Designing a minibinder for a bacterial DinB-like protein

The target is a bacterial DinB-like domain-containing protein.

Target sequence: MYTNDFYIQGFTSAKKTIHELIDSIDDQTFNTPPAEGKWCIGEIISHLIKTNTEYLAVLENKILGDTSGLKKGSGPYKHPFHLRWFIKIVSPEYKKAMPTIPPFEPKEIKDLDKSELLSEFDAIQDRYLKLLDKASKNNLHLGKIKVGNPIYPIIKMSLSACFAVNEAHQRRHFQQIEEILAQS

Starting binder sequence: DDEFLFNLKNIPSDDKSAKLVMLLITAAYYFGQKLSEELIEEIRKNAKKIGMPELGEFLIRAVEKGEGFSFI

Predicted structure:
């Protein structure tokens, strides 16, 4: 199930999906929270950019550096129990409410630039795809090569777990955006 | 019979990575709920084992009071 092709398809689809959801909405809708204390669409995309950027920094340092000493092999990749839970809890299938940091005050509509955020989001997907291309060409075993989690470096994650978490996390937030748009 | 109690009890003693992940996942799973005394004890033990006892206390309070935290 977790393969290089699964990840390539996931990040390719993320580019398509975000444009399908967002291209036609106006700036006011993009910046209007659906309720007090909830993120607007712009804030959701900003959150994804921030989390992906943290993970991409760690992944790029490993994959774009000297790979000659890294373990070789192919998928499908397996994940340990605790990282399977991590992937599950960030995925769209996990319906239970998740803890969040409260949104910013004051109550004014934020003036996030839709065009700029979509461009940054597209670039992020291209960065993931470049990493997957290089990893495939170098026959890197994404399940056995490990990095430290960008927020808590004591947490060790395979490259595959990093891709899996972020692929699922993007789909969860796409579902959140869909729900906002269905309410409007 | 609690899956998270079993999981916290059975993480190898030297696996700090799995302990921290499961502490954060447990807090997210039980967010806004009352934690059993057994689960509180295991949260404290695992947090102490990774050298982060203050995190353990923070997570217990955040869960029971429904106060936000970030783990991704």
């Amino acid at each position: 199930m977790y393969t290089n092709d699964f990840y390539i398809q996931g990040f390719t689809s993320a580019k398509k999906t975000i444009h399908e959801l967002i291209d036609s909405i106006d700036d006011q809708t993009f910046n209007t929270p659906p309720a007090e204390g909830k993120w607007c669409i712009g804030e959701i995309i900003s959150h994804l950019i921030k989390t992906n950027t943290e993970y991409l920094a760690v992944l790029e340092n490993k994959i774009l550096g000297d790979t000659s000493g890294l373990k070789k092999g192919s998928g499908p990749y397996k994940h340990p129990f605790h990282l399977r839970w991590f992937i599950k809890i960030v995925s769209p299938e996990y319906k239970k409410a998740m803890p969040t940091i409260p949104p910013f005050e004051p109550k004014e509509i934020k003036d996030l630039d839709k065009s700029e955020l979509l461009s940054e989001f597209d670039a992020i997907q291209d960065r993931y795809l470049k990493l997957l291309d290089k990893a495939s060409k170098n026959n890197l075993h994404l399940g056995k090569i490990k990095v430290g989690n960008p927020i808590y470096p004591i947490i060790k994650m395979s490259l595959s777990a990093c891709f899996a978490v972020n692929e699922a996390h993007q789909r969860r937030h796409f579902q959140q955006i869909e729900e906002i748009l269905a309410q409007s | 019979d609690d899956e998270f109690l079993f999981n916290l009890k059975n993480i190898p003693s030297d696996d700090k990575s799995a302990k921290l992940v499961m502490l954060l996942i447990t807090a997210a799973y039980y967010f806004g709920q009352k934690l059993s005394e057994e689960l509180i004890e295991e949260i404290r033990k695992n947090a102490k084992k990774i050298g982060m006892p203050e995190l353990g206390e923070f997570l217990i309070r955040a869960v029971e009071k429904g106060e936000g935290f970030s783990f991704i």

All structures and binding outcomes here come from computation, and none has been measured.

1. Q: What does I25V/F31Y do to the starting binder, our first reference?

A: The modelled interaction gets stronger, and this variant becomes the reference. In the binder's second helix, the smaller Val25 keeps the target's Trp85 and Phe86 but gives up Ile89, which binder Ala28 now meets. In the following loop, Tyr31 adds target Met98 to the Pro99 contact that phenylalanine made. The hydrophobic surfaces may fit more closely, though either edit could be responsible.

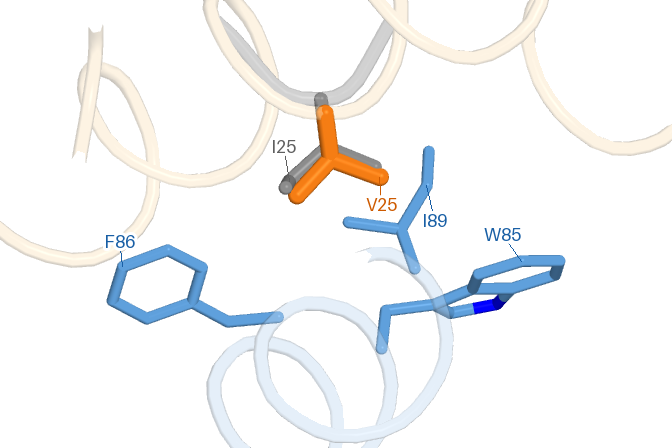
I25V beside target Trp85, Phe86 and Ile89, with the old side chain gray, the new one orange and target residues blue. Dashes in these pictures mark polar contacts in a single prediction; the text counts only contacts that most of the models share.

2. Q: How does V21L/F71P/I72S fare?

A: Computed binding drops sharply. Leu21, in the second helix, adds target Phe86, but the binder's C-terminal tail loses its packing. Phe71 lay against target Phe86, Ile89, Val90 and Met98, whereas proline only grazes Met98. Ile72 sat among target Thr51, Val90, Val165 and His169, whereas serine just brushes His173. Removing two large hydrophobic side chains probably outweighs the added contact.

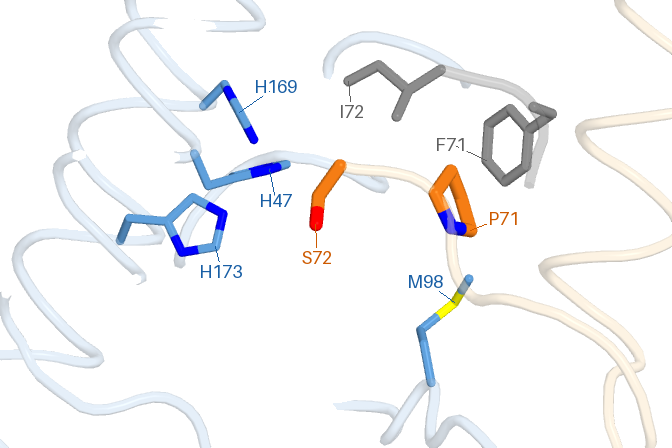
I72S and F71P with target His47, Met98, His169 and His173, the old binder laid onto the new pose.

3. Q: What happens with L24N/Y29M/I72V?

A: It comes out far behind in the prediction. Polar Asn24 hardly reaches target Tyr152, which leucine packed against. Met29 keeps target Trp85 and gains Ile89, but loses the packing and backbone hydrogen bond with Tyr94. The shorter Val72 trades isoleucine's whole pocket for target Phe86. Each loss could contribute.

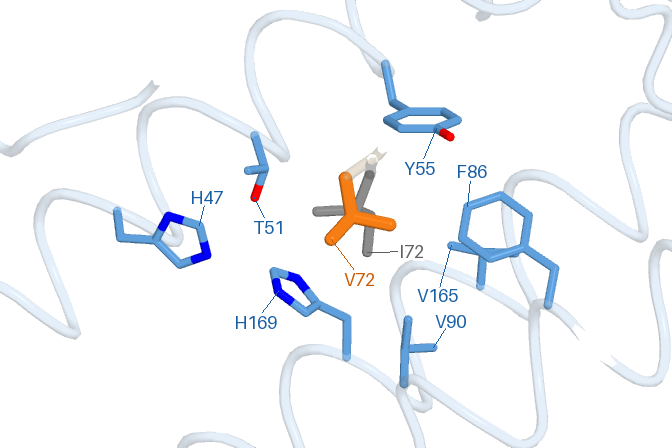
I72V with target Thr51, Phe86, Val90, Val165 and His169.

4. Q: Does N7A/V21L/K65N help or hurt?

A: It is expected to hurt. Ala7, in the first helix, still meets target Phe81, and binder position 65 has no lasting contact either way. Leu21 again adds target Phe86 to His82, Leu83 and Ile155, while neighbouring binder Met22 loses Trp85. Leucine might nudge the helix aside, but the contacts do not settle the cause.

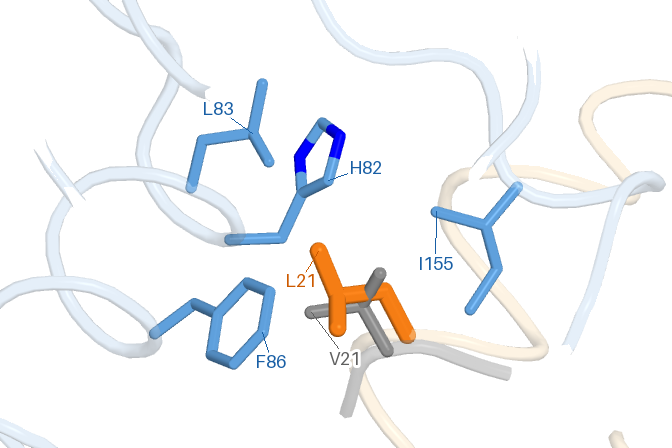
V21L with target His82, Leu83, Phe86 and Ile155.

5. Q: Where does V21L/Y31E/F71P land?

A: The modelled interaction gets much weaker. Charged Glu31 only skims target Ala97 and Pro99, where tyrosine covered Met98 and Pro99. Pro71 holds target Phe86 and Ile89 but not Val90 or Met98. Leu21 reaches Phe86 once more, and Met22 again loses Trp85. Taking two aromatic rings off the Met98 patch is a likely cost.

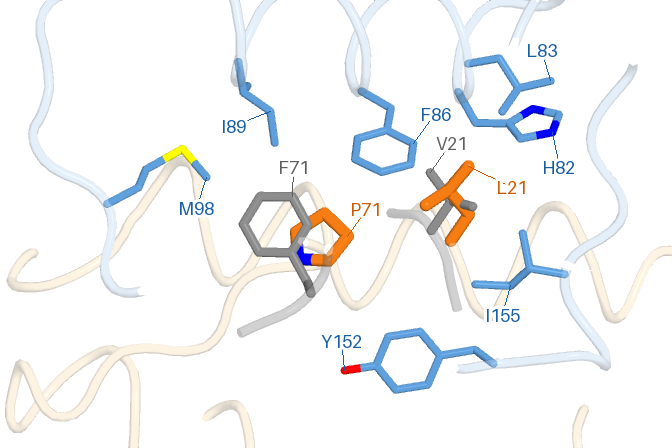
V21L and F71P with target His82, Leu83, Phe86, Ile89, Met98 and Ile155.

6. Q: What comes of V21H/V25P/A28P?

A: Computed binding falls steeply, and the binder cannot be placed reliably. All three positions are in the second helix: Val21 met target His82, Leu83 and Ile155, Val25 met Trp85 and Phe86, and Ala28 met Ile89. Proline cannot donate a helical backbone hydrogen bond, so two of them plausibly distort the helix, while histidine brings polarity to a largely hydrophobic site.

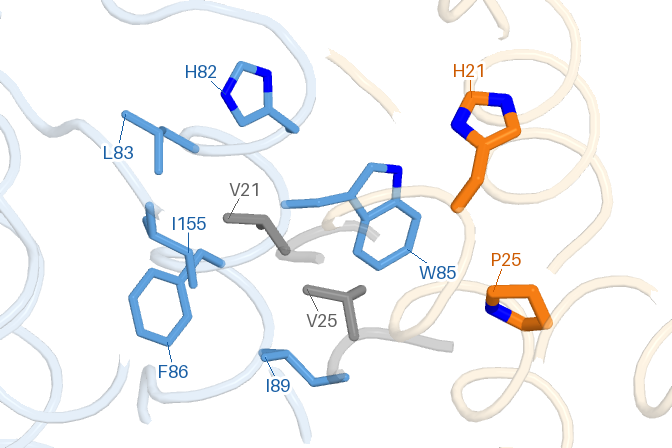
V21H and V25P with target His82, Leu83, Trp85, Phe86 and Ile155, the variant laid onto the earlier design's pose.

7. Q: What is the effect of M22N/V25Y/Y31L?

A: This variant finishes far behind in the prediction, with no dependable binding pose. Asparagine may be too short and polar to replace Met22 against target His82 and Trp85. Tyrosine may crowd Val25's place beside Trp85 and Phe86, and Leu31 removes the ring from Met98 and Pro99. Without a pose, these explanations stay tentative.

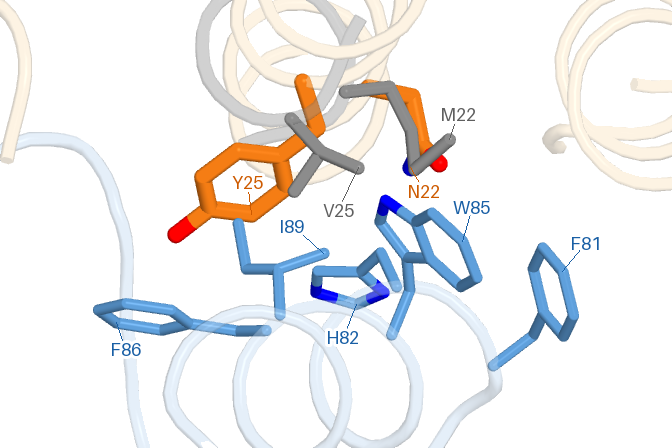
V25Y and M22N with target Phe81, His82, Trp85, Phe86 and Ile89.

8. Q: How about L20V/V21I/V25A?

A: It is expected to hurt badly, and the binder's placement is uncertain. Leu20 had packed against target Tyr152, Ile154 and Ile155. Shortening it and Val25, while enlarging Val21, may leave the helix face uneven against the target. All three replacements are hydrophobic, which suggests that shape matters too.

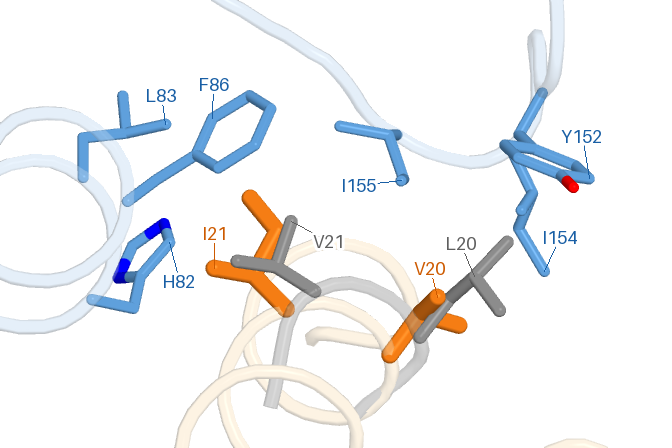
V21I and L20V with target His82, Leu83, Tyr152, Ile154 and Ile155.

9. Q: What does Q33E/S70F/F71P bring?

A: Computed binding goes up, making this the new reference. Ser70 scarcely met target Tyr152; Phe70 packs against Phe86, Ile89, Met98 and Pro99, largely taking over Phe71's old site, and forms backbone-to-backbone hydrogen bonds with Pro99 and Ile101. Pro71 now lies against target Phe86, Ile151 and Tyr152, its backbone bonding to Tyr55. In the loop after the second helix, Glu33 turns a glancing contact with target Lys96 into a salt bridge.

F71P appeared in two variants that fell behind, so proline may suit this position only when Phe70 supplies the ring. No single edit can take the credit.

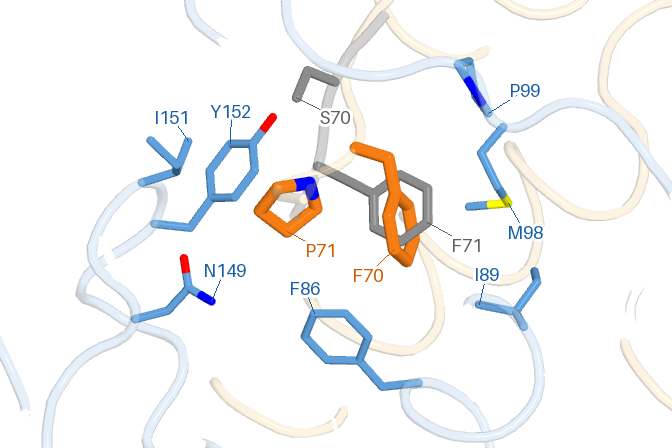
F71P and S70F with target Phe86, Ile89, Met98, Pro99, Ile151 and Tyr152.

10. Q: How does A28S/F69M/I72Q compare?

A: The modelled interaction gets far weaker. Ser28 loses alanine's contact with target Pro99. In the tail, Met69 keeps neither Phe69's packing on Pro99 nor its backbone bonds to Pro99 and Tyr152. Polar Gln72 meets target His47, abandoning a pocket that included Thr51, Tyr55, Phe86, Val90 and Val165. Binder Phe70 also loses Phe86 and Ile89, so the whole tail seems to slip.

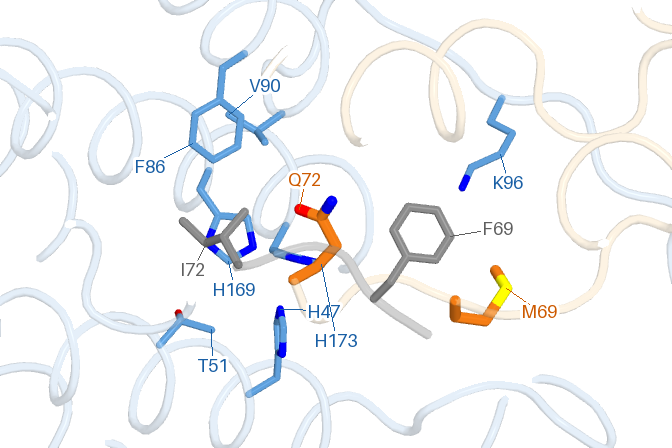
I72Q and F69M with target His47, Thr51, Phe86, Val90 and His169.

11. Q: What follows from E3I/Y29N/F70I?

A: Computed binding goes down. Ile3, in the first helix, gains packing on target Phe81. Asn29 keeps the backbone bond to target Lys96 but loses Tyr94. Ile70 retains only target Ile89 and Met98, without the backbone bonds to Pro99 and Ile101. Isoleucine probably fills this site less well than a flat ring, though Tyr29's loss may also count.

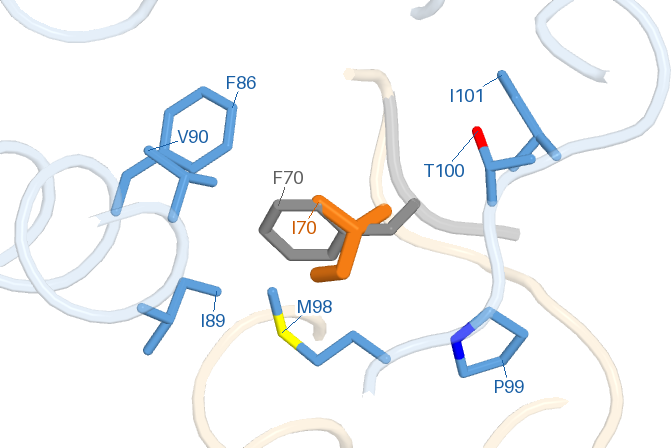
F70I with target Phe86, Ile89, Met98, Pro99 and Ile101.

12. Q: What is the result of F4I/L20F/L24M?

A: The prediction is about level, and the reference stays. Ile4 still meets target Trp85, Phe20 still covers Tyr152, Ile154 and Ile155, and Met24 still rests on Tyr152. These sites appear to accept other sizeable hydrophobic side chains, although opposing effects could be cancelling.

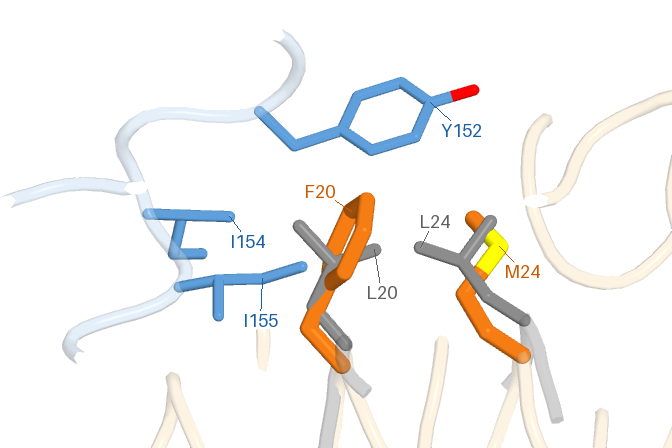
L20F and L24M with target Tyr152, Ile154 and Ile155.

13. Q: Which way does A28Y/Y29H/F69E move things?

A: It comes out behind in the prediction. Bulky Tyr28 meets target Ile89 instead of Pro99. His29 hydrogen-bonds to target Tyr94, replacing tyrosine's packing there and its backbone bond to Lys96. Glu69 makes no lasting contact, and binder Phe70 loses Phe86, Ile89 and Met98. As with F69M, this suggests that Phe69 helps seat the tail, though Tyr28 could also be displacing Phe70.

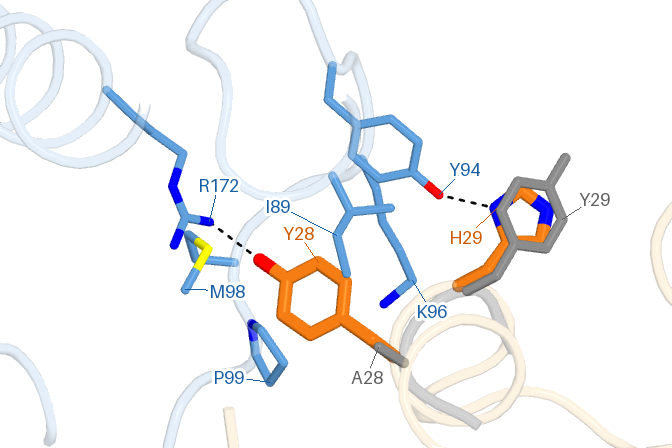
A28Y and Y29H with target Ile89, Tyr94, Lys96 and Pro99.

14. Q: And M52Y/P71F?

A: The modelled interaction gets weaker. Binder Met52, in a loop, only brushed target Ile154, and tyrosine makes no stable contact. The restored Phe71 keeps target Phe86 and Tyr152 but loses Ile151 and the backbone bond to Tyr55, while binder Phe69 comes away from Pro99. With Phe70 present, proline's rigidity may shape the tail better than another ring does.

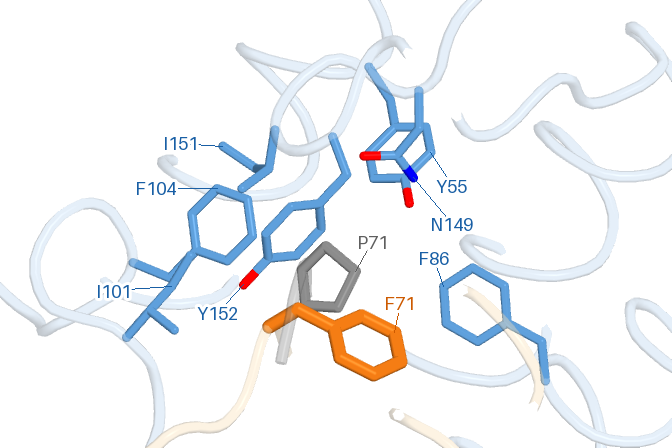
P71F with target Tyr55, Phe86, Ile151 and Tyr152.

15. Q: What does L24R/Y30F do?

A: Computed binding plunges, and no trustworthy pose emerges. Arginine puts a charge where Leu24 packed on target Tyr152. Phe30 only removes a hydroxyl from a helix residue that hardly reached target Lys96. Arginine is the likelier cause, in keeping with the asparagine and methionine variants at position 24, but it is not tested alone.

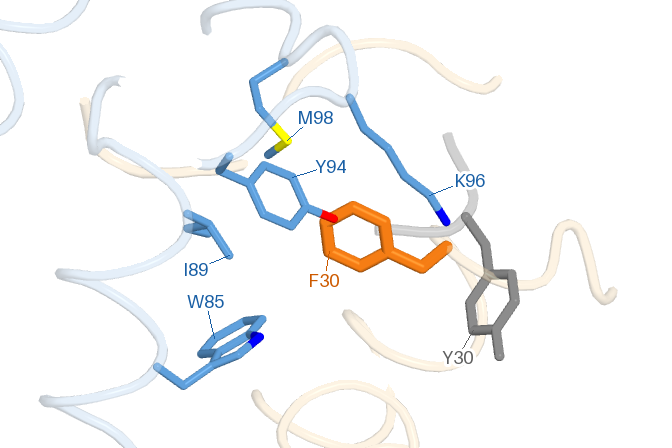
Y30F with target Trp85, Ile89, Tyr94, Lys96 and Met98.

16. Q: How does A28S/F70Y turn out?

A: The pair is expected to hurt. Ser28 exchanges target Pro99 for Met98 and a backbone bond to Tyr94. Tyr70 keeps most of phenylalanine's contacts and adds target Val90, but loses Pro99, and binder Phe69's backbone bond to Pro99 goes too. Either new hydroxyl might shift the binder in this hydrophobic patch.

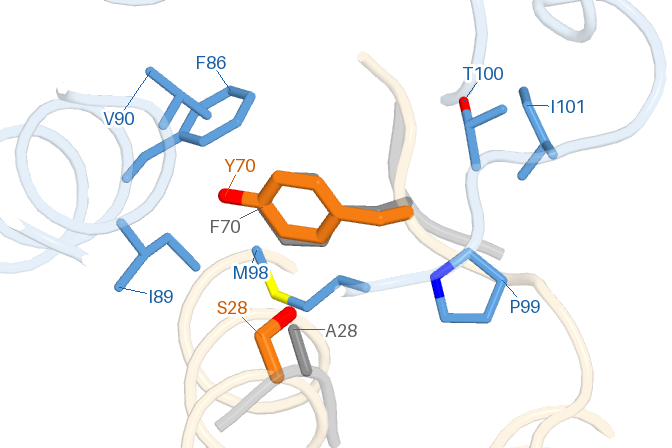
F70Y and A28S with target Phe86, Ile89, Val90, Met98 and Pro99.

17. Q: What happens with Y31E/F70P?

A: The modelled interaction gets much weaker. Glu31 loses tyrosine's packing on target Pro99 and its backbone bond to Lys96. Pro70 only grazes target Ile101 and Tyr152, and the backbone bonds from binder Phe69 and Pro71 disappear. Proline has neither an aromatic ring nor a backbone NH, which probably explains the tail's detachment from these partners.

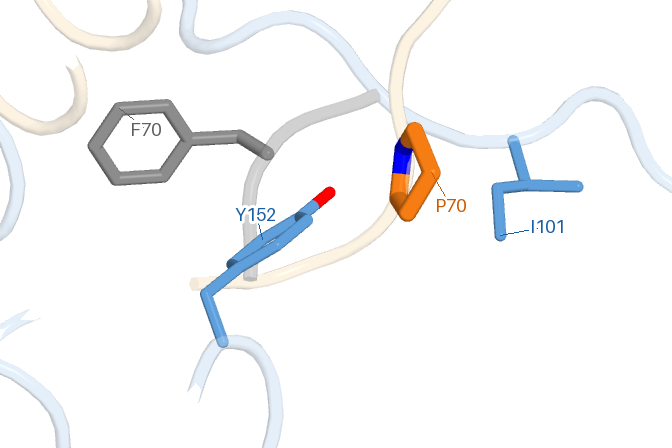
F70P with target Ile101 and Tyr152, the old binder laid onto the new pose.

The best design is variant 9, carrying I25V/F31Y/Q33E/S70F/F71P. It comes out far ahead of the starting binder in the prediction, with a confidently modelled interface.

Final sequence: DDEFLFNLKNIPSDDKSAKLVMLLVTAAYYYGEKLSEELIEEIRKNAKKIGMPELGEFLIRAVEKGEGFFPI

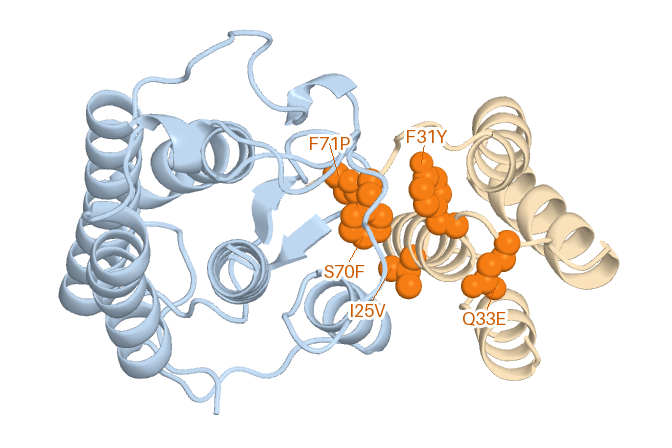
The final complex, with the target pale blue, the binder pale orange and side chains that differ from the start as orange spheres.

What does this target want from a binder? The predictions favor an unbroken second helix with a hydrophobic face: sizeable nonpolar residues at binder positions 20 and 24 against target Tyr152, Met22 against His82 and Trp85, and compact Val21, Val25 and Ala28. Beyond these, they favor Tyr29 against target Tyr94, Tyr31 against Pro99, and Glu33 paired with Lys96.

In the tail, they favor Phe69 on target Pro99, Phe70 among Phe86, Ile89 and Met98, Pro71 beside Ile151 and Tyr152, and Ile72 in the pocket around Val90 and Val165, with backbone hydrogen bonds along the way. They disfavor prolines in the helix or at position 70, Pro71 without Phe70, and polar or charged replacements at 24, 31, 69 and 72. Since every variant combines edits, these preferences are inferred from the overall pattern.